Minibinder design against the streptococcal histidine kinase ComD

An arginine stands on one of the strands of this site, with a hydrophobic patch and several acidic residues nearby. The target is ComD, the histidine kinase of the Streptococcus competence regulon, possibly represented here by a single domain, and the binder is a helical protein of 90 residues. All structures and binding effects described here are computed, and none is measured.

Target sequence: MDQLTNPILASFLSNRIVGTRSAHIDITINISPKFGEVPLSDLDLYQLLQTSDKAVLKHLRPDTKIHSSYLQMDHSQLFVVELPVLTDSVSKDKELNDLVKTLPNVDYRVGFHEGYLIQIIEVFEPGY

Starting binder sequence: MTEEEVIKAAAKEVKALIEKGNPSKEEIKSVADKFFRLFRKFKSEDSSAIIAFLVDIRNAADNDNFDYAFEKLVKLYKFLEKVLKERENQ

Structure prediction before any mutation:
Amino acid sequence: MDQLTNPILASFLSNRIVGTRSAHIDITINISPKFGEVPLSDLDLYQLLQTSDKAVLKHLRPDTKIHSSYLQMDHSQLFVVELPVLTDSVSKDKELNDLVKTLPNVDYRVGFHEGYLIQIIEVFEPGY
Amino acid sequence: MTEEEVIKAAAKEVKALIEKGNPSKEEIKSVADKFFRLFRKFKSEDSSAIIAFLVDIRNAADNDNFDYAFEKLVKLYKFLEKVLKERENQ
Repeated sequence: MDQLTNPILASFLSNRIVGTRSAHIDITINISPKFGEVPLSDLDLYQLLQTSDKAVLKHLRPDTKIHSSYLQMDHSQLFVVELPVLTDSVSKDKELNDLVKTLPNVDYRVGFHEGYLIQIIEVFEPGY
Repeated sequence: MTEEEVIKAAAKEVKALIEKGNPSKEEIKSVADKFFRLFRKFKSEDSSAIIAFLVDIRNAADNDNFDYAFEKLVKLYKFLEKVLKERENQ
């Protein structure tokens, strides 16, 4: 995907594809055509994305299919991950939740639907 | 509005799109954006799942993937009705 202008995000996505192939994990990545600059420092963006992946990895099994989306909304960007889990309930990851609490323009939520964990990270534009 | 009131309103408008059979990209995106903004205010697991449906539908419509968007509208409607029934039985 050559549509990403942020080199940290592009490098992270590339490493994710290589890592998931080595672990036999099927990942589908959807990037909105208008997905723009994420209003976080490079360090905060890297830490957020890496901690987000760690939270997802706790649920991975062989042959897991992951749907991941980078989406542009009017005043925010969303990082959405959906994957099947064997539990009948989900909760926020403690490490990710603690990190997000240090980032004033980031919101973190989890959902559950028909056996799928849904992880949503929203990064708000300044002034919103 | 309460979360239940927003769910009822979303079910009504999503059903209307489905019954139309061939809603335009603009109609789909308008409904998705409206309810994204409304559901963002709640923190429940149900609202998070609904948001995921809405942004998936919006993105599909934006990419001219109308068959997928319509399929997701139908699934969203079924989920909204399920949540309403579950909450009425509490």

The arginine is target R109. At the start, binder R40 and F42 make backbone hydrogen bonds with it, and S48 also bonds to it. Binder helix 3 lays I51, A52, V55 and N59 across target I120, I118 and L71, while F36 on helix 2 covers target M73 and L78. Binder F53 and F79 rest against target H113. Each trial mutates the binder and is compared with the reference, the best design so far.

Trial 1 is S48R+F53M, and computed binding goes down sharply. In the reference, S48 on helix 3 hydrogen-bonds to target R109 and the backbone of V110, and F53 packs against target H113. The variant has no reliable pose. A long, positive side chain beside R109 is a plausible cause, though the lost aromatic ring may also matter.

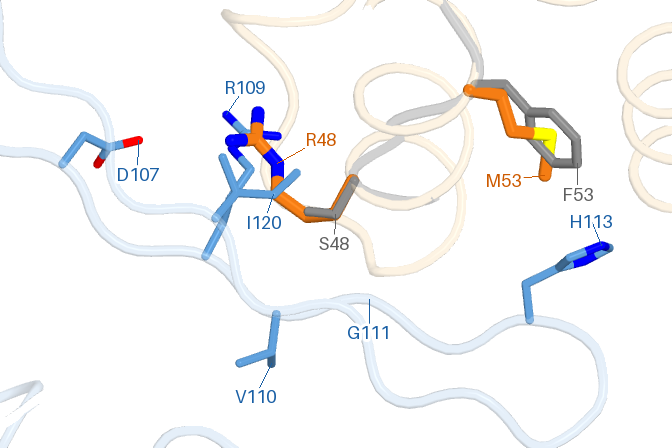
S48R+F53M laid onto the earlier design's pose near target R109, V110 and H113, with old side chains gray, new ones orange and target residues blue. The close-ups each come from a single predicted structure, whose polar contacts are dashed; the description keeps to bonds found in a majority of the models.

Trial 2, F42E+N59M, leaves predicted binding about level. Binder loop residue 42 holds target R109 through a backbone hydrogen bond, which glutamate preserves. On helix 3, M59 keeps the asparagine's contact with target L71 and adds S69. Binder D62 gains a hydrogen bond to target S32, but binder K43 loses its salt bridge to target D107.

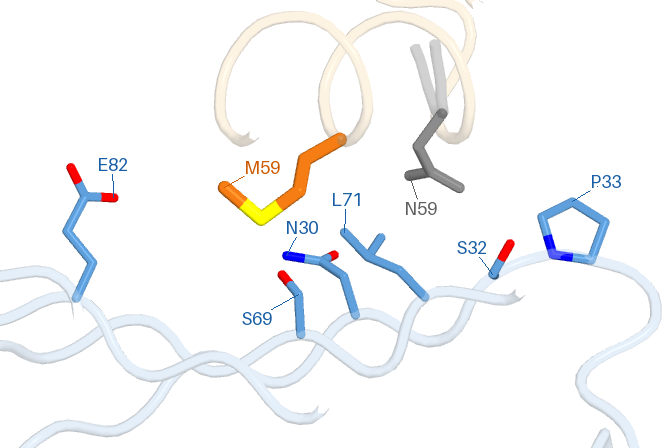
N59M with target S32, S69 and L71.

In trial 3, K43L+A52I, the predicted effect is strongly negative. The mutations remove the loop lysine that pairs with target D107 and enlarge the helix 3 alanine that sits against target I118. No dependable pose emerges. Since trial 2 loses the same salt bridge at no evident cost, crowding at position 52 is the likelier explanation.

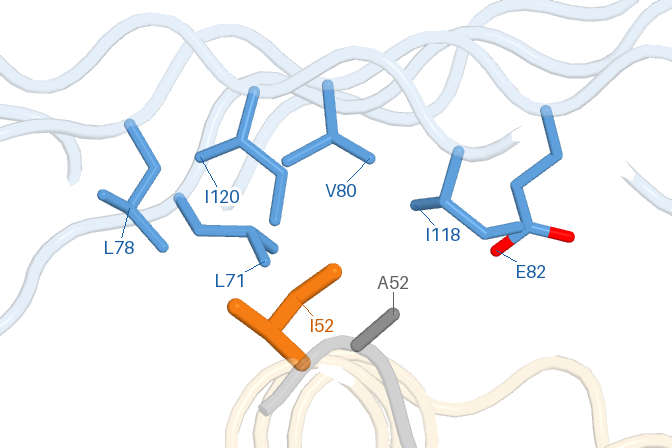
A52I with target L71, I118 and I120.

Trial 4 makes F39Y+N59E and is predicted to bind much worse. F39 on helix 2 only grazes target R109, while binder N59 lies against target L71. Placing a charge next to that leucine could be costly, but the model cannot place the variant with confidence, and the tyrosine may share the blame.

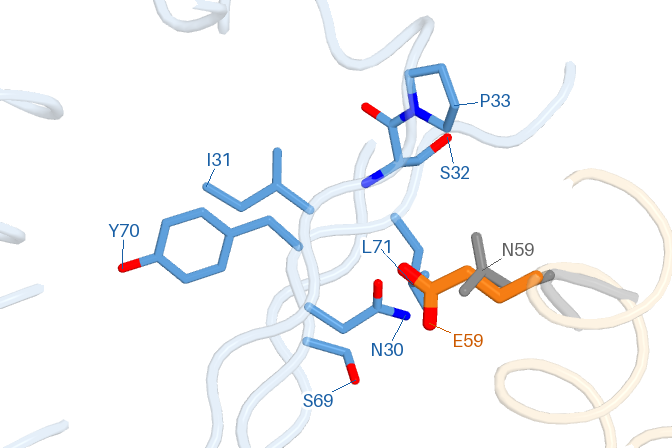
N59E laid onto the earlier design's pose near target S32, Y70 and L71.

With E45N+S48T in trial 5, computed binding goes up by a wide margin. On helix 3, E45 makes only glancing contacts, whereas N45 hydrogen-bonds to the backbone of target F112. T48 keeps the serine's bond to target R109, gives up the one to V110, and packs against G111, I118 and I120. Binder A49 also reaches target H113, although the K43 salt bridge is lost. Short polar side chains appear to suit this strand, and the variant becomes the reference.

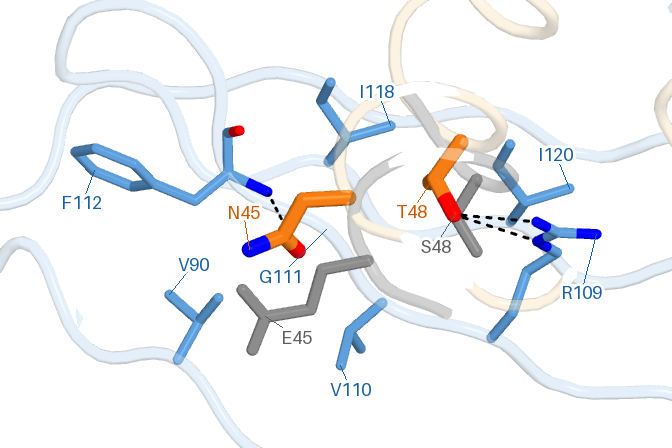
E45N+S48T with target R109, G111, F112, I118 and I120.

Trial 6, I51A+Y68L, is inferior by the score. Binder I51 packs against target I120, which alanine scarcely reaches. On helix 4, Y68 has only a faint contact with target H67, and leucine has no lasting one. Binder N59 and N63 also let go of target S32 and P33. Reduced hydrophobic packing at position 51 probably contributes, and new contacts around the binder's loop do not compensate.

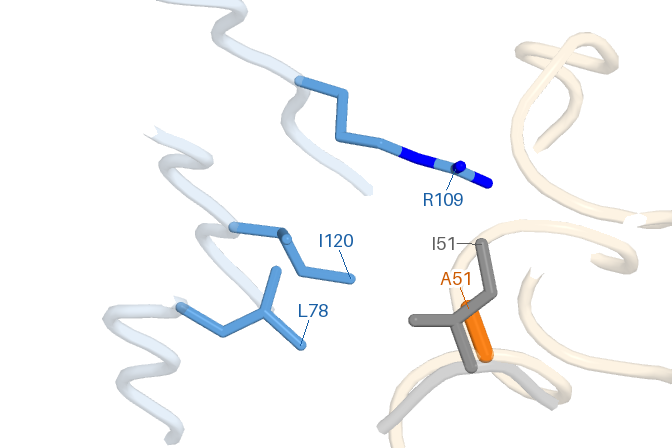
I51A with target L78, R109 and I120.

For trial 7, S47A+T48I, the predicted effect is large and negative. Both helix 3 positions lose a hydroxyl. S47 hardly contacts the target, but T48 bonds to target R109, and isoleucine loses that bond and the I120 contact while still touching G111 and I118. The backbone bond from binder F42 to R109 disappears too. The arginine seems to need a polar partner here.

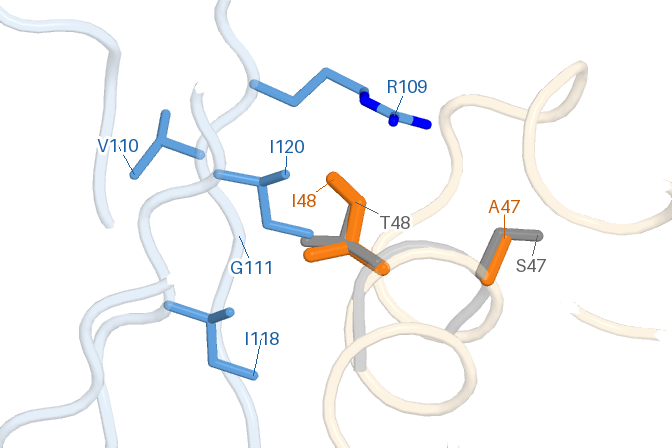
S47A+T48I with target R109, G111, I118 and I120.

Trial 8 tests T48S+A60G, and computed binding holds roughly steady. Serine trades the threonine's contacts for a hydrogen bond to the backbone of target V110, while binder S47 takes over bonding to target R109. Position 60 on helix 3 stays clear of the target. Either small hydroxyl residue therefore seems acceptable at 48, which suggests that N45 supplies much of the gain in trial 5. The reference keeps T48.

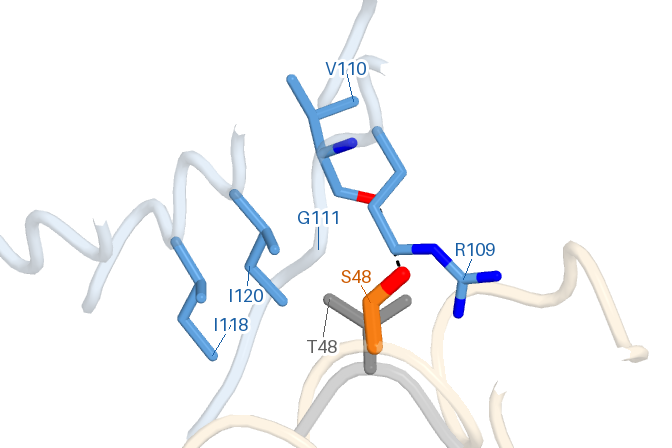
T48S with target R109, V110 and G111.

F39L+D56N, trial 9, is about even with the reference by the score. Leucine at 39 brushes target R109 just as phenylalanine does. On helix 3, D56 bonds to target N30 and H67, and N56 bonds to target E82 instead. This exchange of polar partners, along with small gains and losses elsewhere, appears to balance out.

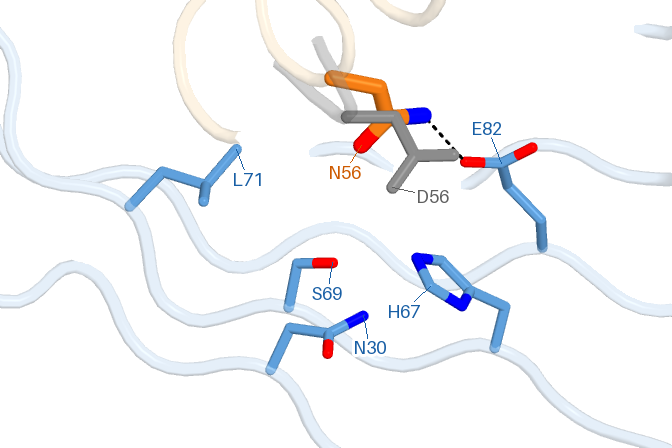
D56N with target N30, H67 and E82.

Trial 10 introduces T48W+I51W, and computed binding falls steeply. The original side chains lie close against the target's strands, both touching I120, and T48 supplies a hydroxyl to target R109. The variant finds no convincing pose. Two tryptophans are probably more than this closely packed face of helix 3 can hold.

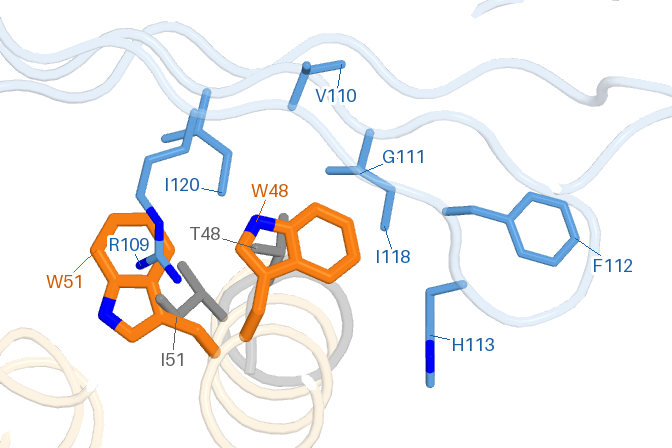
T48W+I51W with target R109, G111, I118 and I120.

Trial 11, E19D+F36H, is predicted to bind better. Position 19 on helix 1 has no persistent target contact in either form. On helix 2, F36 packs against target M73 and L78; histidine keeps M73 and adds a hydrogen bond to E122. Binder R40 loses its salt bridge to that glutamate and N45 its bond to target F112, while binder K43 and S47 engage target D107 and R109. A ring that can both pack and hydrogen-bond plausibly suits this boundary between nonpolar and acidic surface, though F36H is not tested alone. Both mutations enter the reference.

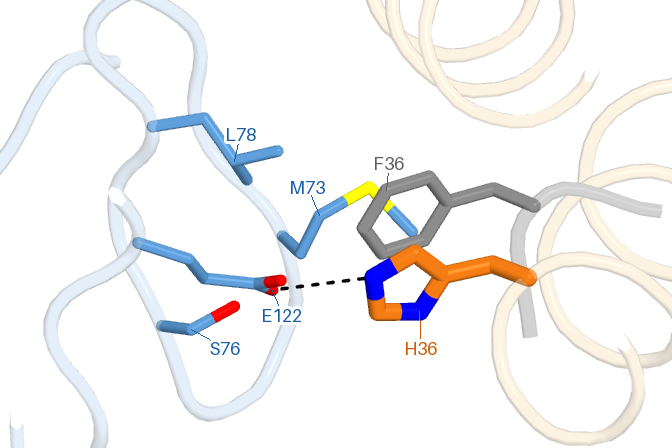
F36H with target M73, L78 and E122.

Trial 12 is I51F+D62E, which is far inferior by the score. At position 62 on helix 3, glutamate keeps the aspartate's salt bridge to target K34. F51 adds target L78 to its contacts with R109 and I120, but binder S47 and T48 both lose their hydrogen bonds to R109, and T48 leaves I120. The larger ring seems to gain packing at the expense of its neighbors' polar contacts.

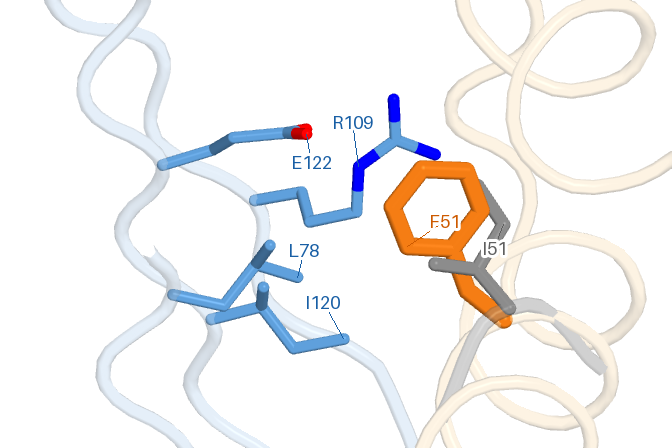
I51F with target L78, R109 and I120.

In trial 13, V55F+F79S, predicted binding drops heavily. Binder V55 fits among target L71, M73 and L78, and F79 on helix 4 leans on target H113. With no trustworthy pose for the variant, overfilling the first site and stripping the second are both possible causes.

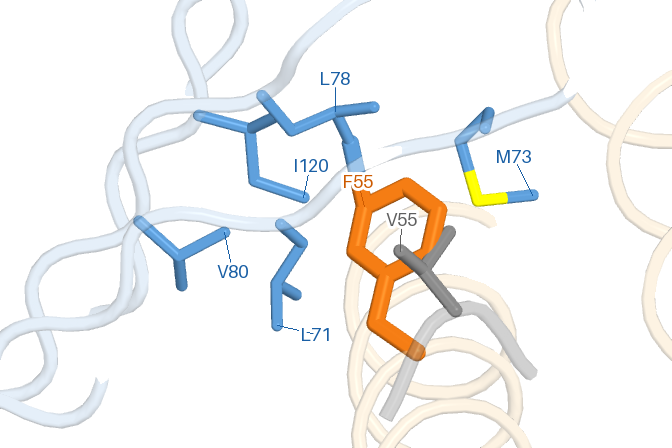
V55F with target L71, M73 and L78.

Trial 14, V55I+K82S, is predicted to bind worse. Binder position 82 on helix 4 has no stable target contact before or after. Isoleucine at 55 is only one carbon larger than valine, yet it retains just L78 of the three target contacts. Binder T48 also loses target I120, and N59 loses its bond to the backbone of target Q72. Even a little extra bulk may unseat helix 3.

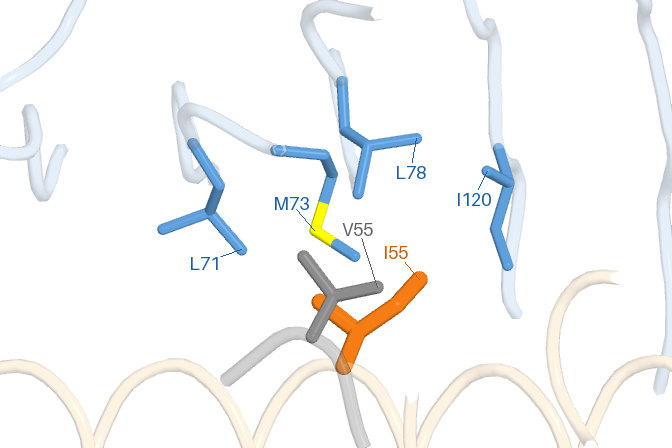
V55I with target L71, M73 and L78.

The predicted effect of F39H+N59D in trial 15 is negative. In the reference, binder N59 bonds to target S32 and the backbone of Q72 and packs against L71. The variant adopts a different pose, in which D59 has no sustained contact and H39, at a position that previously skimmed target R109, bonds to target E82. As in trial 4, an acid at 59 accompanies a loss, but both trials also change position 39.

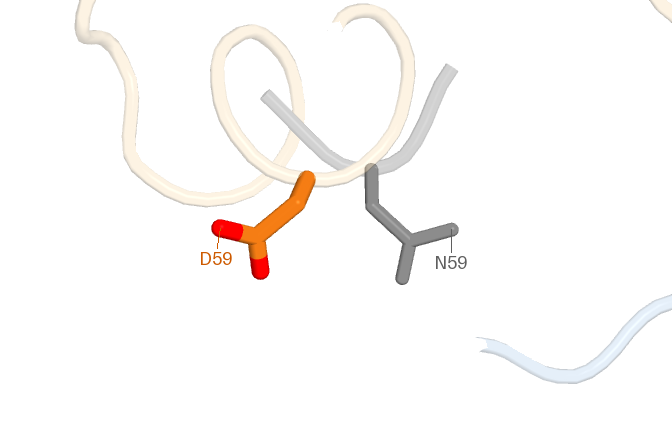
N59D, with the old binder laid onto the new pose and no target residue near enough to draw.

Trial 16 pairs A49V+D62E, and computed binding goes up. Valine on helix 3 offers more nonpolar surface to target H113, which alanine already touches, and E62 maintains the salt bridge to target K34. Binder N45 regains its bond to the backbone of target F112, though N45 and T48 lose packing on target G111 and I120, respectively. The contacts do not show which mutation earns the gain, but the result points to I51F as the problem in trial 12. This variant is the new reference.

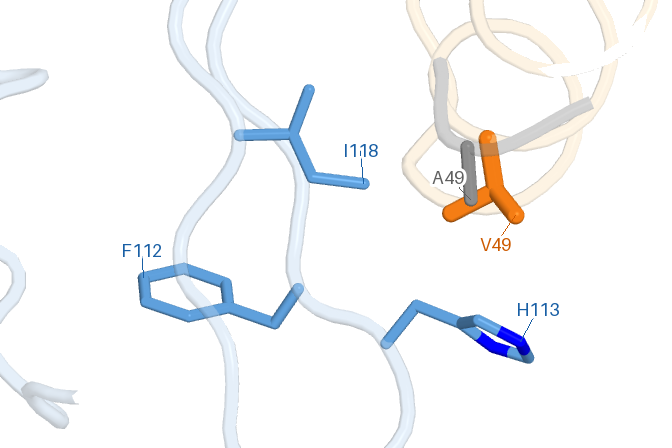
A49V with target F112, H113 and I118.

Trial 17, R40E+R58E, is predicted to bind far worse. On helix 2, R40 packs against target F124 and makes a backbone bond with R109. On helix 3, R58 packs against target M73 and forms a salt bridge with D74. No credible pose remains after the double charge reversal, probably because it brings acids toward target D74 and E122.

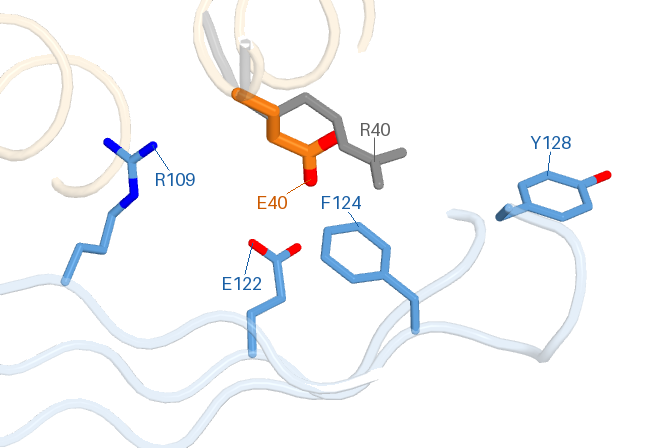
R40E laid onto the earlier design's pose near target R109, E122 and F124.

With F39L+F79Y in trial 18, computed binding is essentially unchanged. L39 again has only slight contact with target R109, and Y79 packs against target H113 as phenylalanine does. Binder I51 loses its contact with R109. Keeping an aromatic ring at 79 appears sufficient, and the reference stays.

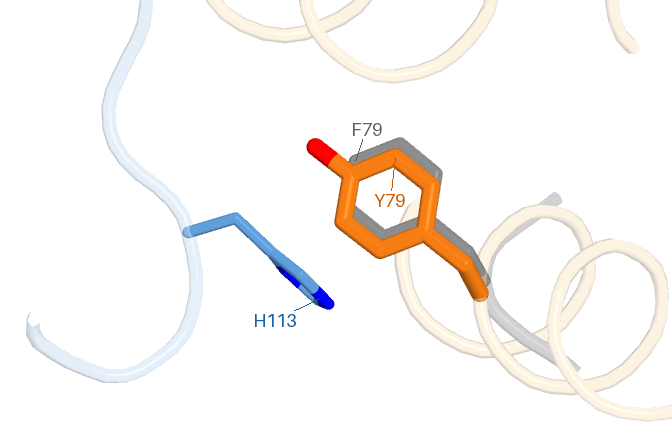
F79Y with target H113.

The best design overall is the trial 16 variant, which carries E19D+F36H+E45N+S48T+A49V+D62E. It is predicted to bind far better than the starting design, with a confidently modelled interface.

Final binder sequence: MTEEEVIKAAAKEVKALIDKGNPSKEEIKSVADKFHRLFRKFKSNDSTVIIAFLVDIRNAAENDNFDYAFEKLVKLYKFLEKVLKERENQ

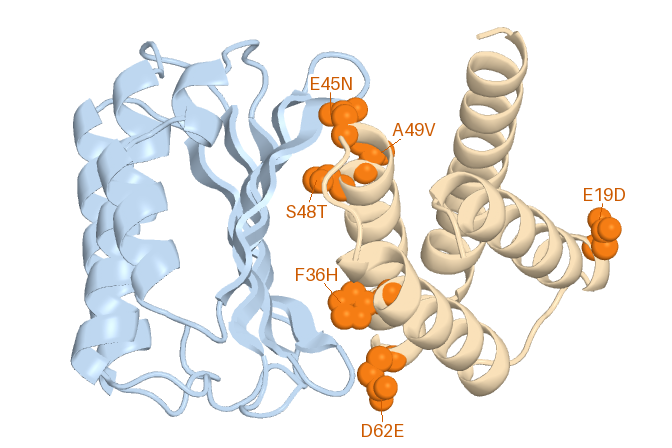
The whole final complex, with the target pale blue, the binder pale orange and side chains that differ from the start as orange spheres.

The predictions favor a binder that surrounds target R109 with hydrogen bonds, from the backbone at 40 and 42 and from small hydroxyl side chains at 47 and 48. Asparagine at 45 extends this bonding to the backbone of target F112. Against the hydrophobic patch of L71, M73, L78, I118 and I120, they favor closely fitting aliphatic residues: isoleucine at 51, alanine at 52 and valine at 55. Target H113 is covered by valine at 49 and aromatic rings at 53 and 79.

Around that core, the favored binder has histidine at 36 for target M73 and E122, arginines at 40 and 58 near target F124 and D74, a neutral residue at 59, and an acid at 62 for target K34. The changes to avoid are bulk at 48, 51, 52 or 55, alanine at 51, and acids at 40, 58 or 59. Because the mutations come in pairs, these preferences for single positions remain inferences.